Side-chain swaps in a nanobody designed against phospholipase D

Target, phospholipase D from an Alphaproteobacteria bacterium: MFRVALSLTLAALSPAVPASSLAPGAAIAVCFSPEENCAAFADRAIGNAEREILVGAYGLTNGSSIVEALIRAKQRGIDVRLIADKTTPCERNSAVEPLTAAGVPIWIDDQARIAHAKTMVIDGAITLTGSYNWTRGAASNSENLNLISSPEVAAAYAAHWRQRLAVSVRFDRKEDWCRVATTDAR

Starting nanobody, numbered sequentially along its chain: QVQLVESGGGSVQAGGSLRLSCAASGRTSSIYTMAWFRQAPGKERENVAVIELKDGDTYYAESVKGRFTISRDNAKNTVYLQMNSLKPEDTAVYYCAAARFFLPFRVYGDGGIYWGQGTQVTVSS

Modelled complex:
């Protein structure tokens, strides 16, 4: 009597993963202005914050939905902290005072020639970075804004942010900075 | 610890319709965005449609605007993709994705994103 041996090959079942060119555990989302709404991209990331937002700023203006999102995050109880350039408090339509009035602690980095970062580190896991200033006008410029989902990258950006914090001074009044900016501008 | 299960894929003639479902389970309270992506053979994965769960805002790829509709049933943690006026170029594996951040059209990698296993959609001429 002939017996057919049924070979059962037990292949290890791995979940199907979509093709990716990045290292496992990282993701990058990319936005380009003016073609895409990068303000909404940033606003959503800020709105989803659960614990903290560490902000590096150069351009920072009232009328930006991003500034409004940071104020709402602070009102919601998120630990929002910001470092700005020495020229930022006295720029036209600067949001440094509105953010301060909302209770956001702000420091001024006057040790770098220009503190030119446009960064946020959110919840130790999400990094926003690129050329896109936290301004209304950036929506009409040719800019990039990237979201990096990686605790390792977030830790690197947070470490650098704290390094700049250590040499920065707490913002009190714009008048402390406006005389310097006016004198330099001639 | 979020699991996503897609259903509703299959074969259809051009001009036909399909409805995909994605049921989310596990620790879903931290999910703010759900989306459908697709990947055709030999092509990069592309975002098709996004829904923000907090306010219901939706976003669509240009190639599907007016034909596809993303919607949700919050009571069931389920999102749907209604696909109408299907074309052969819509043939792909469709993936559900969920994230704690906004999923725009250009997303690379899987960090902080939960993916379903995919469901095949085939549109015949």
């Amino acid at each position: 009597m002939f017996r057919v041996a049924l070979s059962l090959t037990l292949a290890a079942l791995s979940p199907a993963v979509p093709a990716s060119s990045l290292a496992p555990g990282a993701a990058i989302a990319v936005c380009f202005s003016p073609e895409e709404n990068c303000a909404a991209f940033a606003d959503r990331a800020i709105g989803n914050a659960e614990r903290e937002i560490l902000v590096g700023a150069y351009g920072l203006t009232n009328g930006s939905s991003i500034v409004e999102a940071l104020i709402r995050a602070k009102q919601r109880g998120i630990d929002v902290r910001l470092i700005a350039d020495k020229t930022t408090p006295c720029e036209r339509n600067s949001a440094v005072e509105p953010l301060t009035a909302a209770g956001v602690p702000i420091w001024i980095d006057d040790q770098a020639r220009i503190a030119h970062a446009k960064t946020m580190v959110i919840d130790g896991a999400i990094t926003l970075t690129g050329s896109y200033n936290w301004t209304r006008g950036a929506a009409s410029n040719s800019e990039n804004l990237n979201l990096i989902s990686s605790p390792e990258v977030a830790a690197a950006y947070a470490a650098h942010w704290r390094q700049r914090l250590a040499v920065s001074v707490r913002f009190d009044r714009k008048e402390d900075w406006c005389r310097v900016a006016t004198t330099d501008a001639r | 610890q979020v699991q996503l299960v897609e259903s509703g894929g299959g074969s259809v003639q051009a001009g036909g319709s399909l409805r995909l479902s994605c049921a989310a389970s596990g620790r879903t309270s931290s999910i703010y965005t759900m989306a459908w992506f697709r990947q055709a053979p030999g092509k990069e994965r592309e975002n098709v449609a996004v829904i923000e769960l907090k306010d219901g805002d939706t976003y669509y790829a240009e190639s599907v605007k007016g034909r596809f509709t993303i919607s949700r049933d919050n009571a069931k943690n389920t999102v749907y993709l209604q696909m109408n006026s299907l074309k052969p170029e819509d043939t792909a594996v469709y993936y559900c994705a969920a994230a704690r951040f906004f999923l725009p059209f250009r997303v690379y990698g899987d960090g902080g994103i939960y993916w379903g296993q995919g469901t095949q959609v085939t549109v015949s001429s």

All structures and outcomes here came from computing and comparing predicted complexes, and none was measured.

1. The first candidate combined Y32H in CDR1 with D110N and I113Y in CDR3. The binder's Tyr32 had rested on target Asn48 and hydrogen-bonded to Glu50, its Asp110 had paired backbones with target Ala26, and its Ile113 had grazed target Ala27. The swaps were predicted to impair binding and were dropped. No reliable pose emerged, so the loss could not be traced to any one of them.

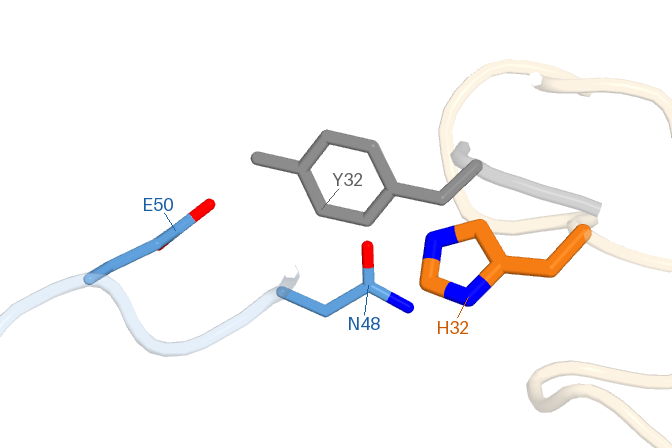
Y32H beside target Asn48 and Glu50, with the old side chain in gray, the new one in orange and target residues in blue. Each close-up shows one of several predicted models, with close polar atoms joined by dashes; only those that persist from model to model count as bonds in the text.

2. G109K and D110E changed neighboring CDR3 residues, whose backbones had hydrogen-bonded to target Ser20 and Ala26, respectively. This candidate scored far below the starting design, which was retained. Its placement on the target was uncertain. Glycine permits backbone turns that other residues resist, so lysine may have distorted the loop, although the longer glutamate could also have contributed.

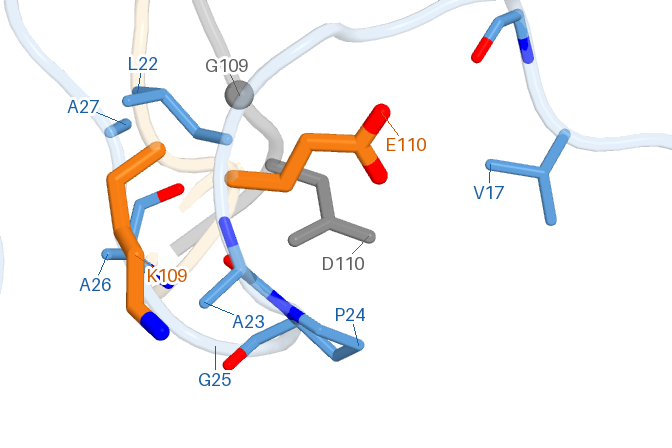
G109K and D110E laid onto the earlier pose, near target Val17, Pro18 and Leu22 to Ala27.

3. R106L was paired with G109Q. The binder's Arg106 had made three contacts with the target: a backbone hydrogen bond to Val30, packing on Phe32 and a salt bridge with Glu36. Its Gly109 had bonded to target Ser20. Predicted to bind much worse, the candidate was set aside. No dependable structure showed why, but leucine cannot form a salt bridge, and glutamine would have restricted a flexible point in the loop.

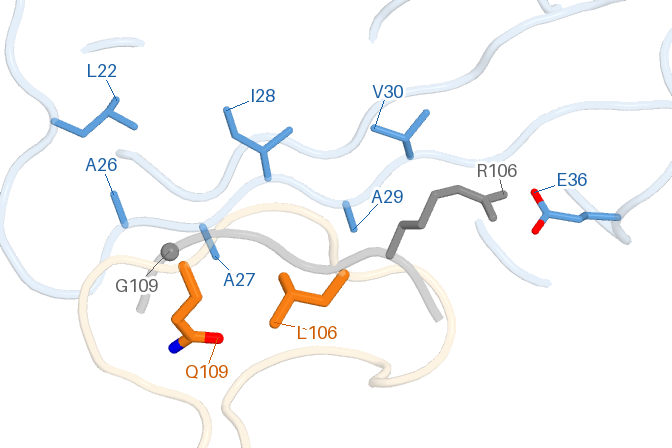
R106L and G109Q with target Leu22, Ala26 to Val30, and Glu36.

4. F101Q and I113F replaced a phenylalanine lying against target Ile126, Leu147 and Ser149 and an isoleucine just reaching target Ala27. The pair was computed to be unfavorable and was not kept. In a shifted pose, the new Gln101 touched only target Ile126, and the new Phe113 found no steady partner. Binder Val107 also lost target Ala29, and binder Gly111 lost target Ser149. A polar amide probably covered the largely hydrophobic patch less well than a ring, though neither swap was tested alone.

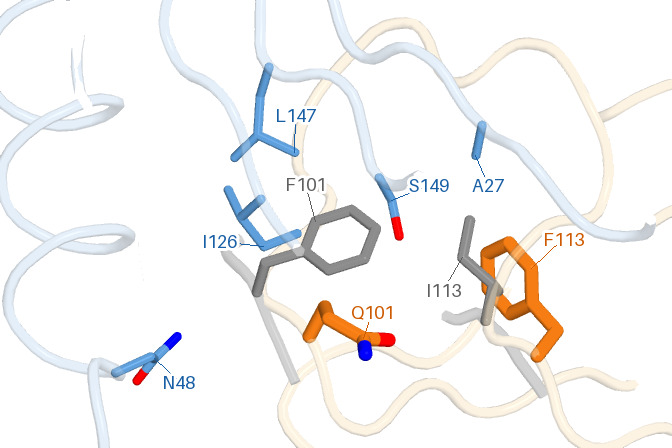
F101Q and I113F with target Ala27, Asn48, Ile126, Leu147 and Ser149.

5. G111I and G112Y gave side chains to two consecutive glycines. The first had hydrogen-bonded through its backbone to target Ala26 and Ser149, and the second had brushed that same serine. The candidate was expected to be a weaker binder, so the starting design stood. Its contacts could not be assigned with confidence, but a backbone running so close to the target plausibly left little room for side chains.

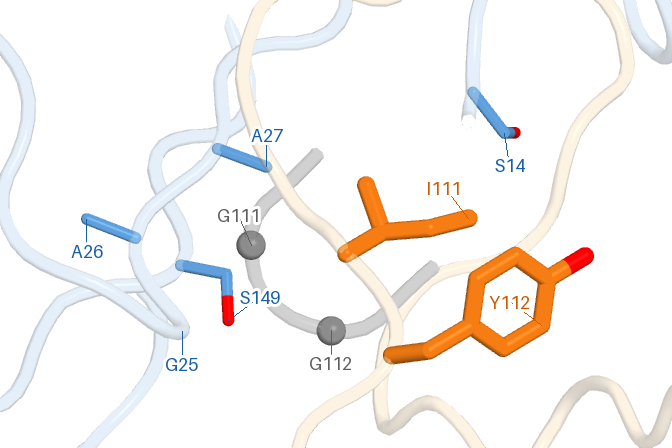
G111I and G112Y near target Gly25 to Ala27 and Ser149.

6. D55Q in CDR2 came with G111L. Binder Asp55 had formed a salt bridge with target Arg44, while binder Gly111 had bonded to target Ala26 and Ser149. Together the swaps were predicted to impair binding severely, and both were discarded. The complex had no well-defined arrangement. Crowding at the former glycine was a possible cause, but it could not be separated from the loss of charge.

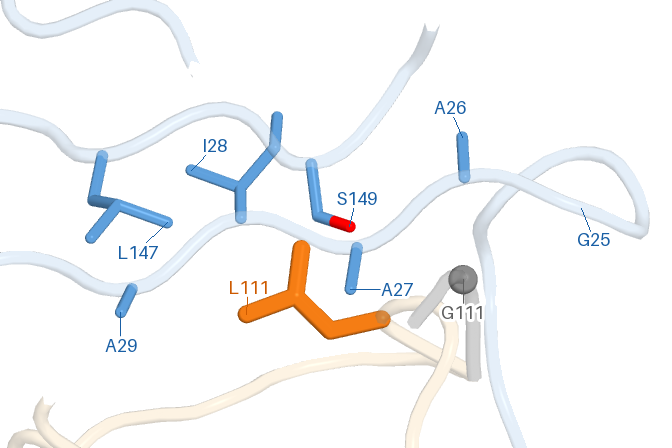
G111L laid onto the earlier pose, among target Gly25 to Ala29, Leu147 and Ser149.

7. The next candidate carried E52Q, D110I and G111S. The glutamate had packed against target Arg44, the aspartate and glycine had both bonded to the backbone of target Ala26, and the glycine had also reached target Ser149. It scored far below the starting design and was abandoned. No trustworthy pose was found. Serine is small, so if the glycine swap was responsible, backbone freedom may have mattered as well as space.

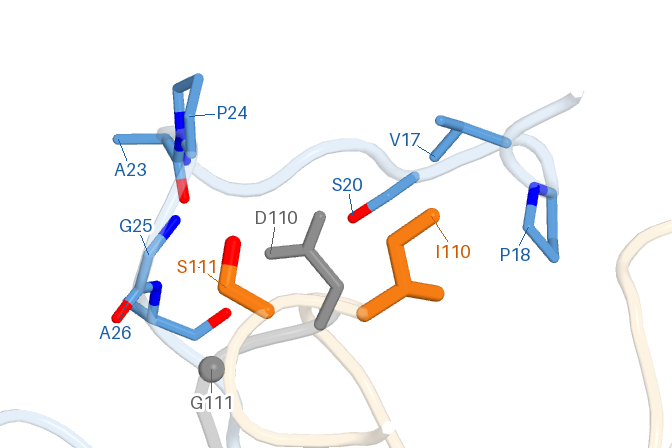
G111S and D110I laid onto the earlier pose, near target Ser20 and Ala23 to Ala26.

8. Y59A, Y108M and D110N were made together. Binder Tyr59 had grazed target Arg44, and binder Tyr108 and Asp110 had paired backbones with target Ile28 and Ala26. Predicted binding was essentially unchanged, and the swaps were not adopted. The alanine made no steady contact, but both backbone pairings survived. Binder Met108 and Arg106 packed against target Val30, and binder Gly112 and Ile113 gained backbone bonds to target Ala23. Main-chain bonds can outlast a change of side chain, which may explain the tolerance.

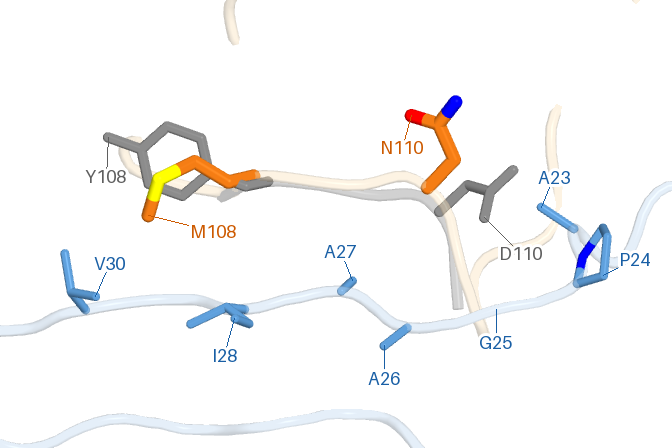
Y108M and D110N with target Ala23 to Ile28 and Val30.

9. Y59D and F102D accompanied D110N. Binder Phe102 had lain against Phe41 and Arg44 on a target helix, binder Tyr59 had lightly touched that arginine, and binder Asp110 had bonded to target Ala26. This combination was predicted to improve binding and became the best design so far. The new Asp102 kept both packing contacts and added a salt bridge with target Arg44. Binder Asn110 kept its backbone bond and packed against target Ala23, while binder Asp59 had no steady partner. Added negative charge near the arginine was a likely benefit, although no swap was isolated.

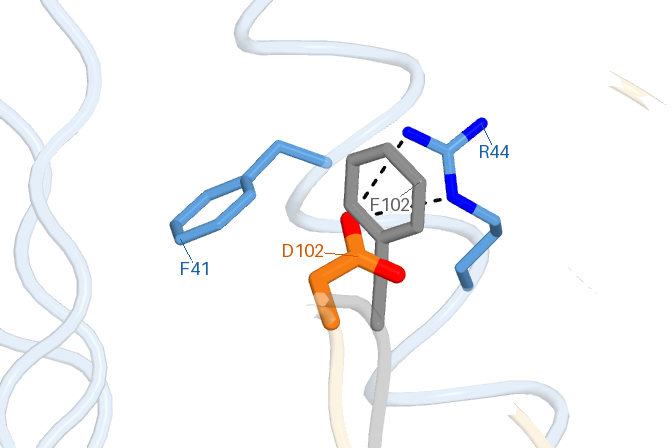
F102D beside target Phe41 and Arg44.

10. Y108L, I113L and Y114E were built on that new design. Its Tyr108 had paired backbones with target Ile28 and packed against Val30, its Ile113 had skimmed target Leu22 and Ala27, and its Tyr114 had rested on target Leu22. The set was computed to be strongly unfavorable and was rejected. The binder could not be placed reliably. Putting a carboxylate against a target leucine may have been costly, as may the loss of either aromatic ring.

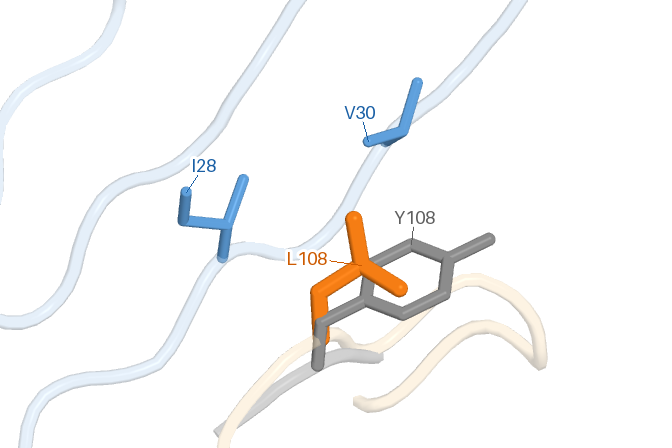
Y108L beside target Ile28 and Val30.

11. Y32R, D57I and R106H altered all three CDRs. The tyrosine had contacted target Asn48 and Glu50, the aspartate had formed a salt bridge with target Arg44, and the arginine had engaged target Val30, Phe32 and Glu36. The candidate scored below the best design so far and went no further. Binder Arg32 kept only target Asn48, and binder Ile57 made no steady contact. Binder His106 retained all three partners, adding packing on the valine and exchanging its salt bridge for a hydrogen bond. The polar contacts lost from CDR1 and CDR2 seemed the likelier cost.

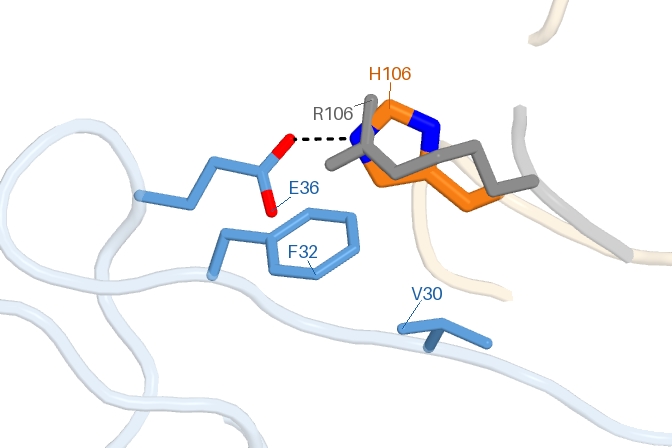
R106H with target Val30, Phe32 and Glu36.

12. R100W alone replaced a CDR3 arginine that had formed salt bridges with target Glu50 and Asp123. The resulting nanobody was predicted to bind worse, so arginine stayed. Tryptophan made neither bridge and only grazed target Asn48. This acidic part of the target apparently called for a positive charge, which a large neutral ring could not supply.

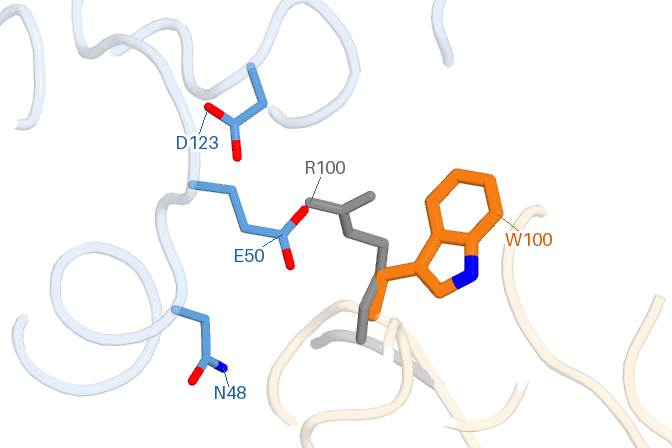
R100W with target Asn48, Glu50 and Asp123.

13. Y108K changed the tyrosine that had bonded to the backbone of target Ile28 and leaned on target Val30. The swap was computed to be unfavorable and was left out. Lysine preserved the backbone bond but lost the packing. Since methionine had reached the valine in candidate 8, the position seemed to prefer a sizeable, uncharged side chain able to cover the hydrophobic strand.

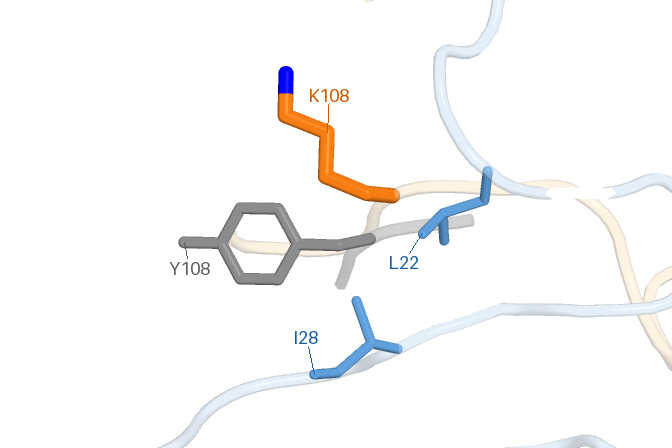
Y108K near target Leu22 and Ile28, with the old binder laid onto the new pose.

14. G112K replaced a glycine in only faint contact with target Leu22 and Ser149. The candidate was expected to be a much weaker binder, and glycine was retained. No convincing pose remained. The small original contacts did not explain so large a loss, which suggested that the loop needed glycine's compactness or flexibility here.

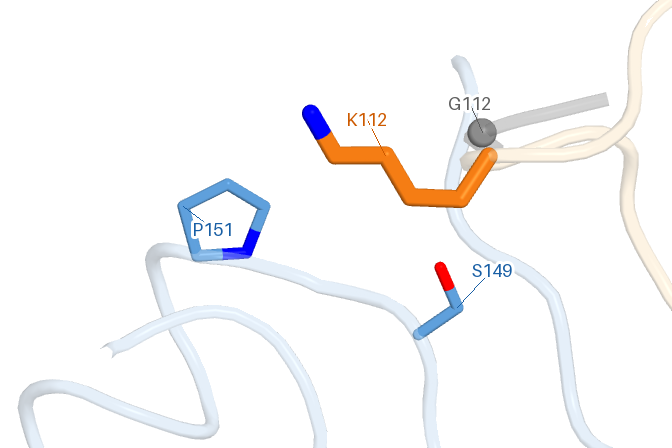
G112K near target Ser149 and Pro151.

15. S30A removed the hydroxyl from a CDR1 serine that had just reached target Glu50. It scored about level with the best design so far and was not carried forward. Alanine touched the glutamate just as lightly, so the hydroxyl probably contributed little in this setting.

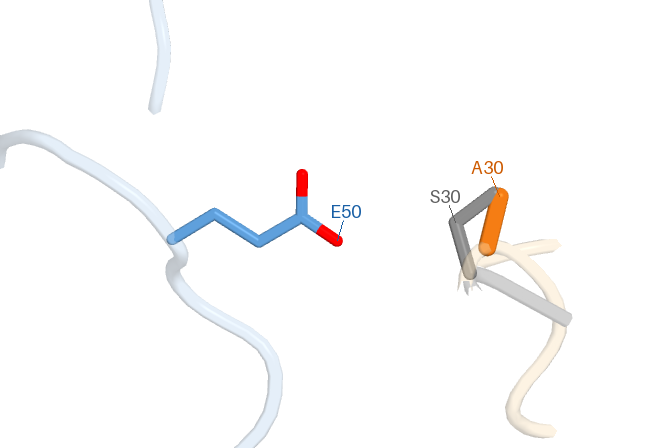
S30A beside target Glu50.

16. P104A was combined with R106H. The proline had packed against target Ala29 and Phe41, and the arginine had contacted target Val30, Phe32 and Glu36. Predicted to bind better, this candidate became the best design so far. Binder Ala104 made no steady contact, but its neighbor Phe105 now settled against target Cys31, Glu36 and Phe41. Binder His106 kept the backbone bond to target Val30, packed on that valine and Phe32, and hydrogen-bonded to Glu36. Removing proline's constraint may have let the loop fit more closely, though the two swaps could not be credited separately.

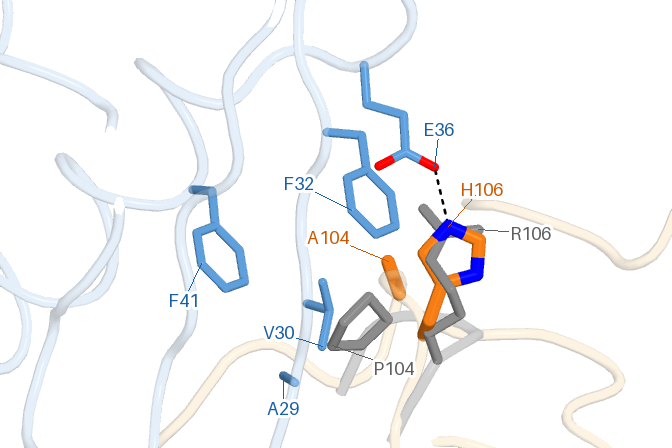
R106H and P104A with target Ala29, Val30, Phe32, Glu36 and Phe41.

17. N110I and G111H came next. In the updated design, the asparagine had only brushed target Ala23, Ala26 and Ala27, while the glycine had paired backbones with target Ala26. The swaps were predicted to impair binding greatly, and neither was kept. The new contacts were too uncertain to interpret. Every candidate replacing binder Gly111 had fared worse, pointing to a need for glycine, although each had carried other swaps too.

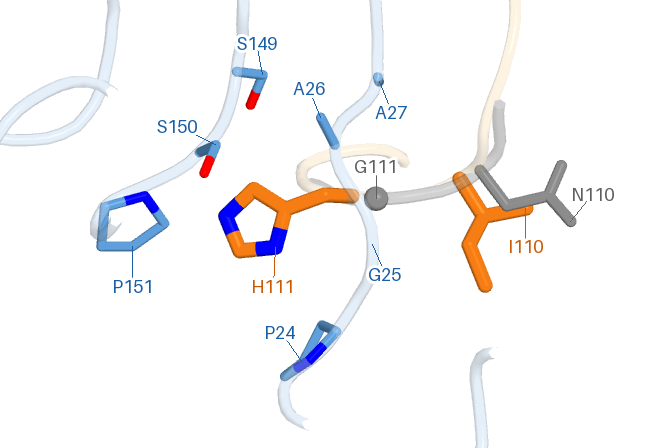
G111H and N110I near target Pro24 to Ala27 and Ser149 to Pro151.

18. E52Q, this time alone, neutralized the CDR2 glutamate that had packed against target Arg44. The swap was computed to be favorable and was kept. Glutamine maintained that packing, and binder Tyr32 gained packing on target Glu50. However, binder Asp55 lost its salt bridge with target Arg44, and binder Leu4 lost a backbone hydrogen bond to target Ser20. These contacts did not readily explain the gain.

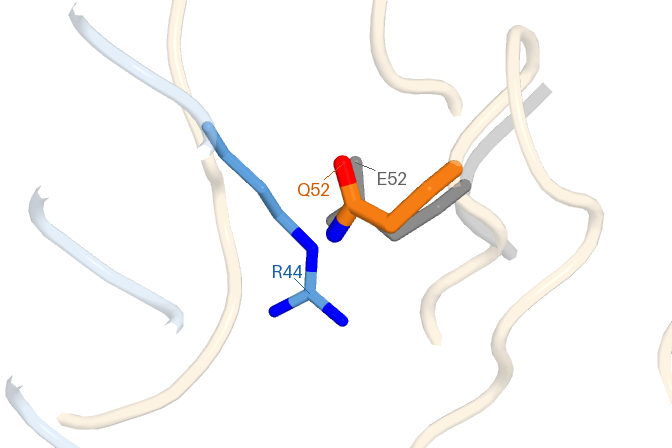
E52Q beside target Arg44.

Candidate 18 was the best design overall. It carried E52Q, Y59D, F102D, P104A, R106H and D110N, had a confidently modelled interface, and was predicted to bind far better than the starting nanobody.

Final sequence: QVQLVESGGGSVQAGGSLRLSCAASGRTSSIYTMAWFRQAPGKERENVAVIQLKDGDTDYAESVKGRFTISRDNAKNTVYLQMNSLKPEDTAVYYCAAARFDLAFHVYGNGGIYWGQGTQVTVSS

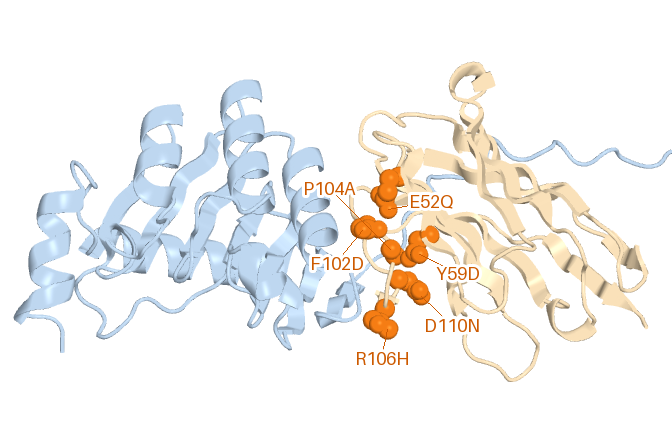
The final complex, with the target in pale blue, the binder in pale orange and side chains that differ from the start as orange spheres.

Against this target, the predictions favored a CDR3 that paired its backbone with the target's, from Ala23 to Val30, through binder positions 106, 108 and 110 to 113. They also favored hydrophobic cover alongside: binder Phe101 on target Ile126 and Leu147, binder Phe105 on target Cys31 and Phe41, binder Tyr108 on target Ile28 and Val30, and binder Tyr114 on target Leu22. Within that loop, Ala104 and His106 were preferred as a pair.

At the charged sites, the favored design set binder Asp57 and Asp102 against target Arg44, with neutral binder Gln52 nearby. It kept binder Arg100 bridging target Glu50 and Asp123, and binder Tyr32 hydrogen-bonded to that glutamate. The predictions argued against giving up these contacts, or replacing the rings at binder positions 101, 108 and 114 with strongly polar side chains. Most consistently, they favored leaving the binder's Gly109, Gly111 and Gly112 alone, although only Gly112 was tested by a single swap.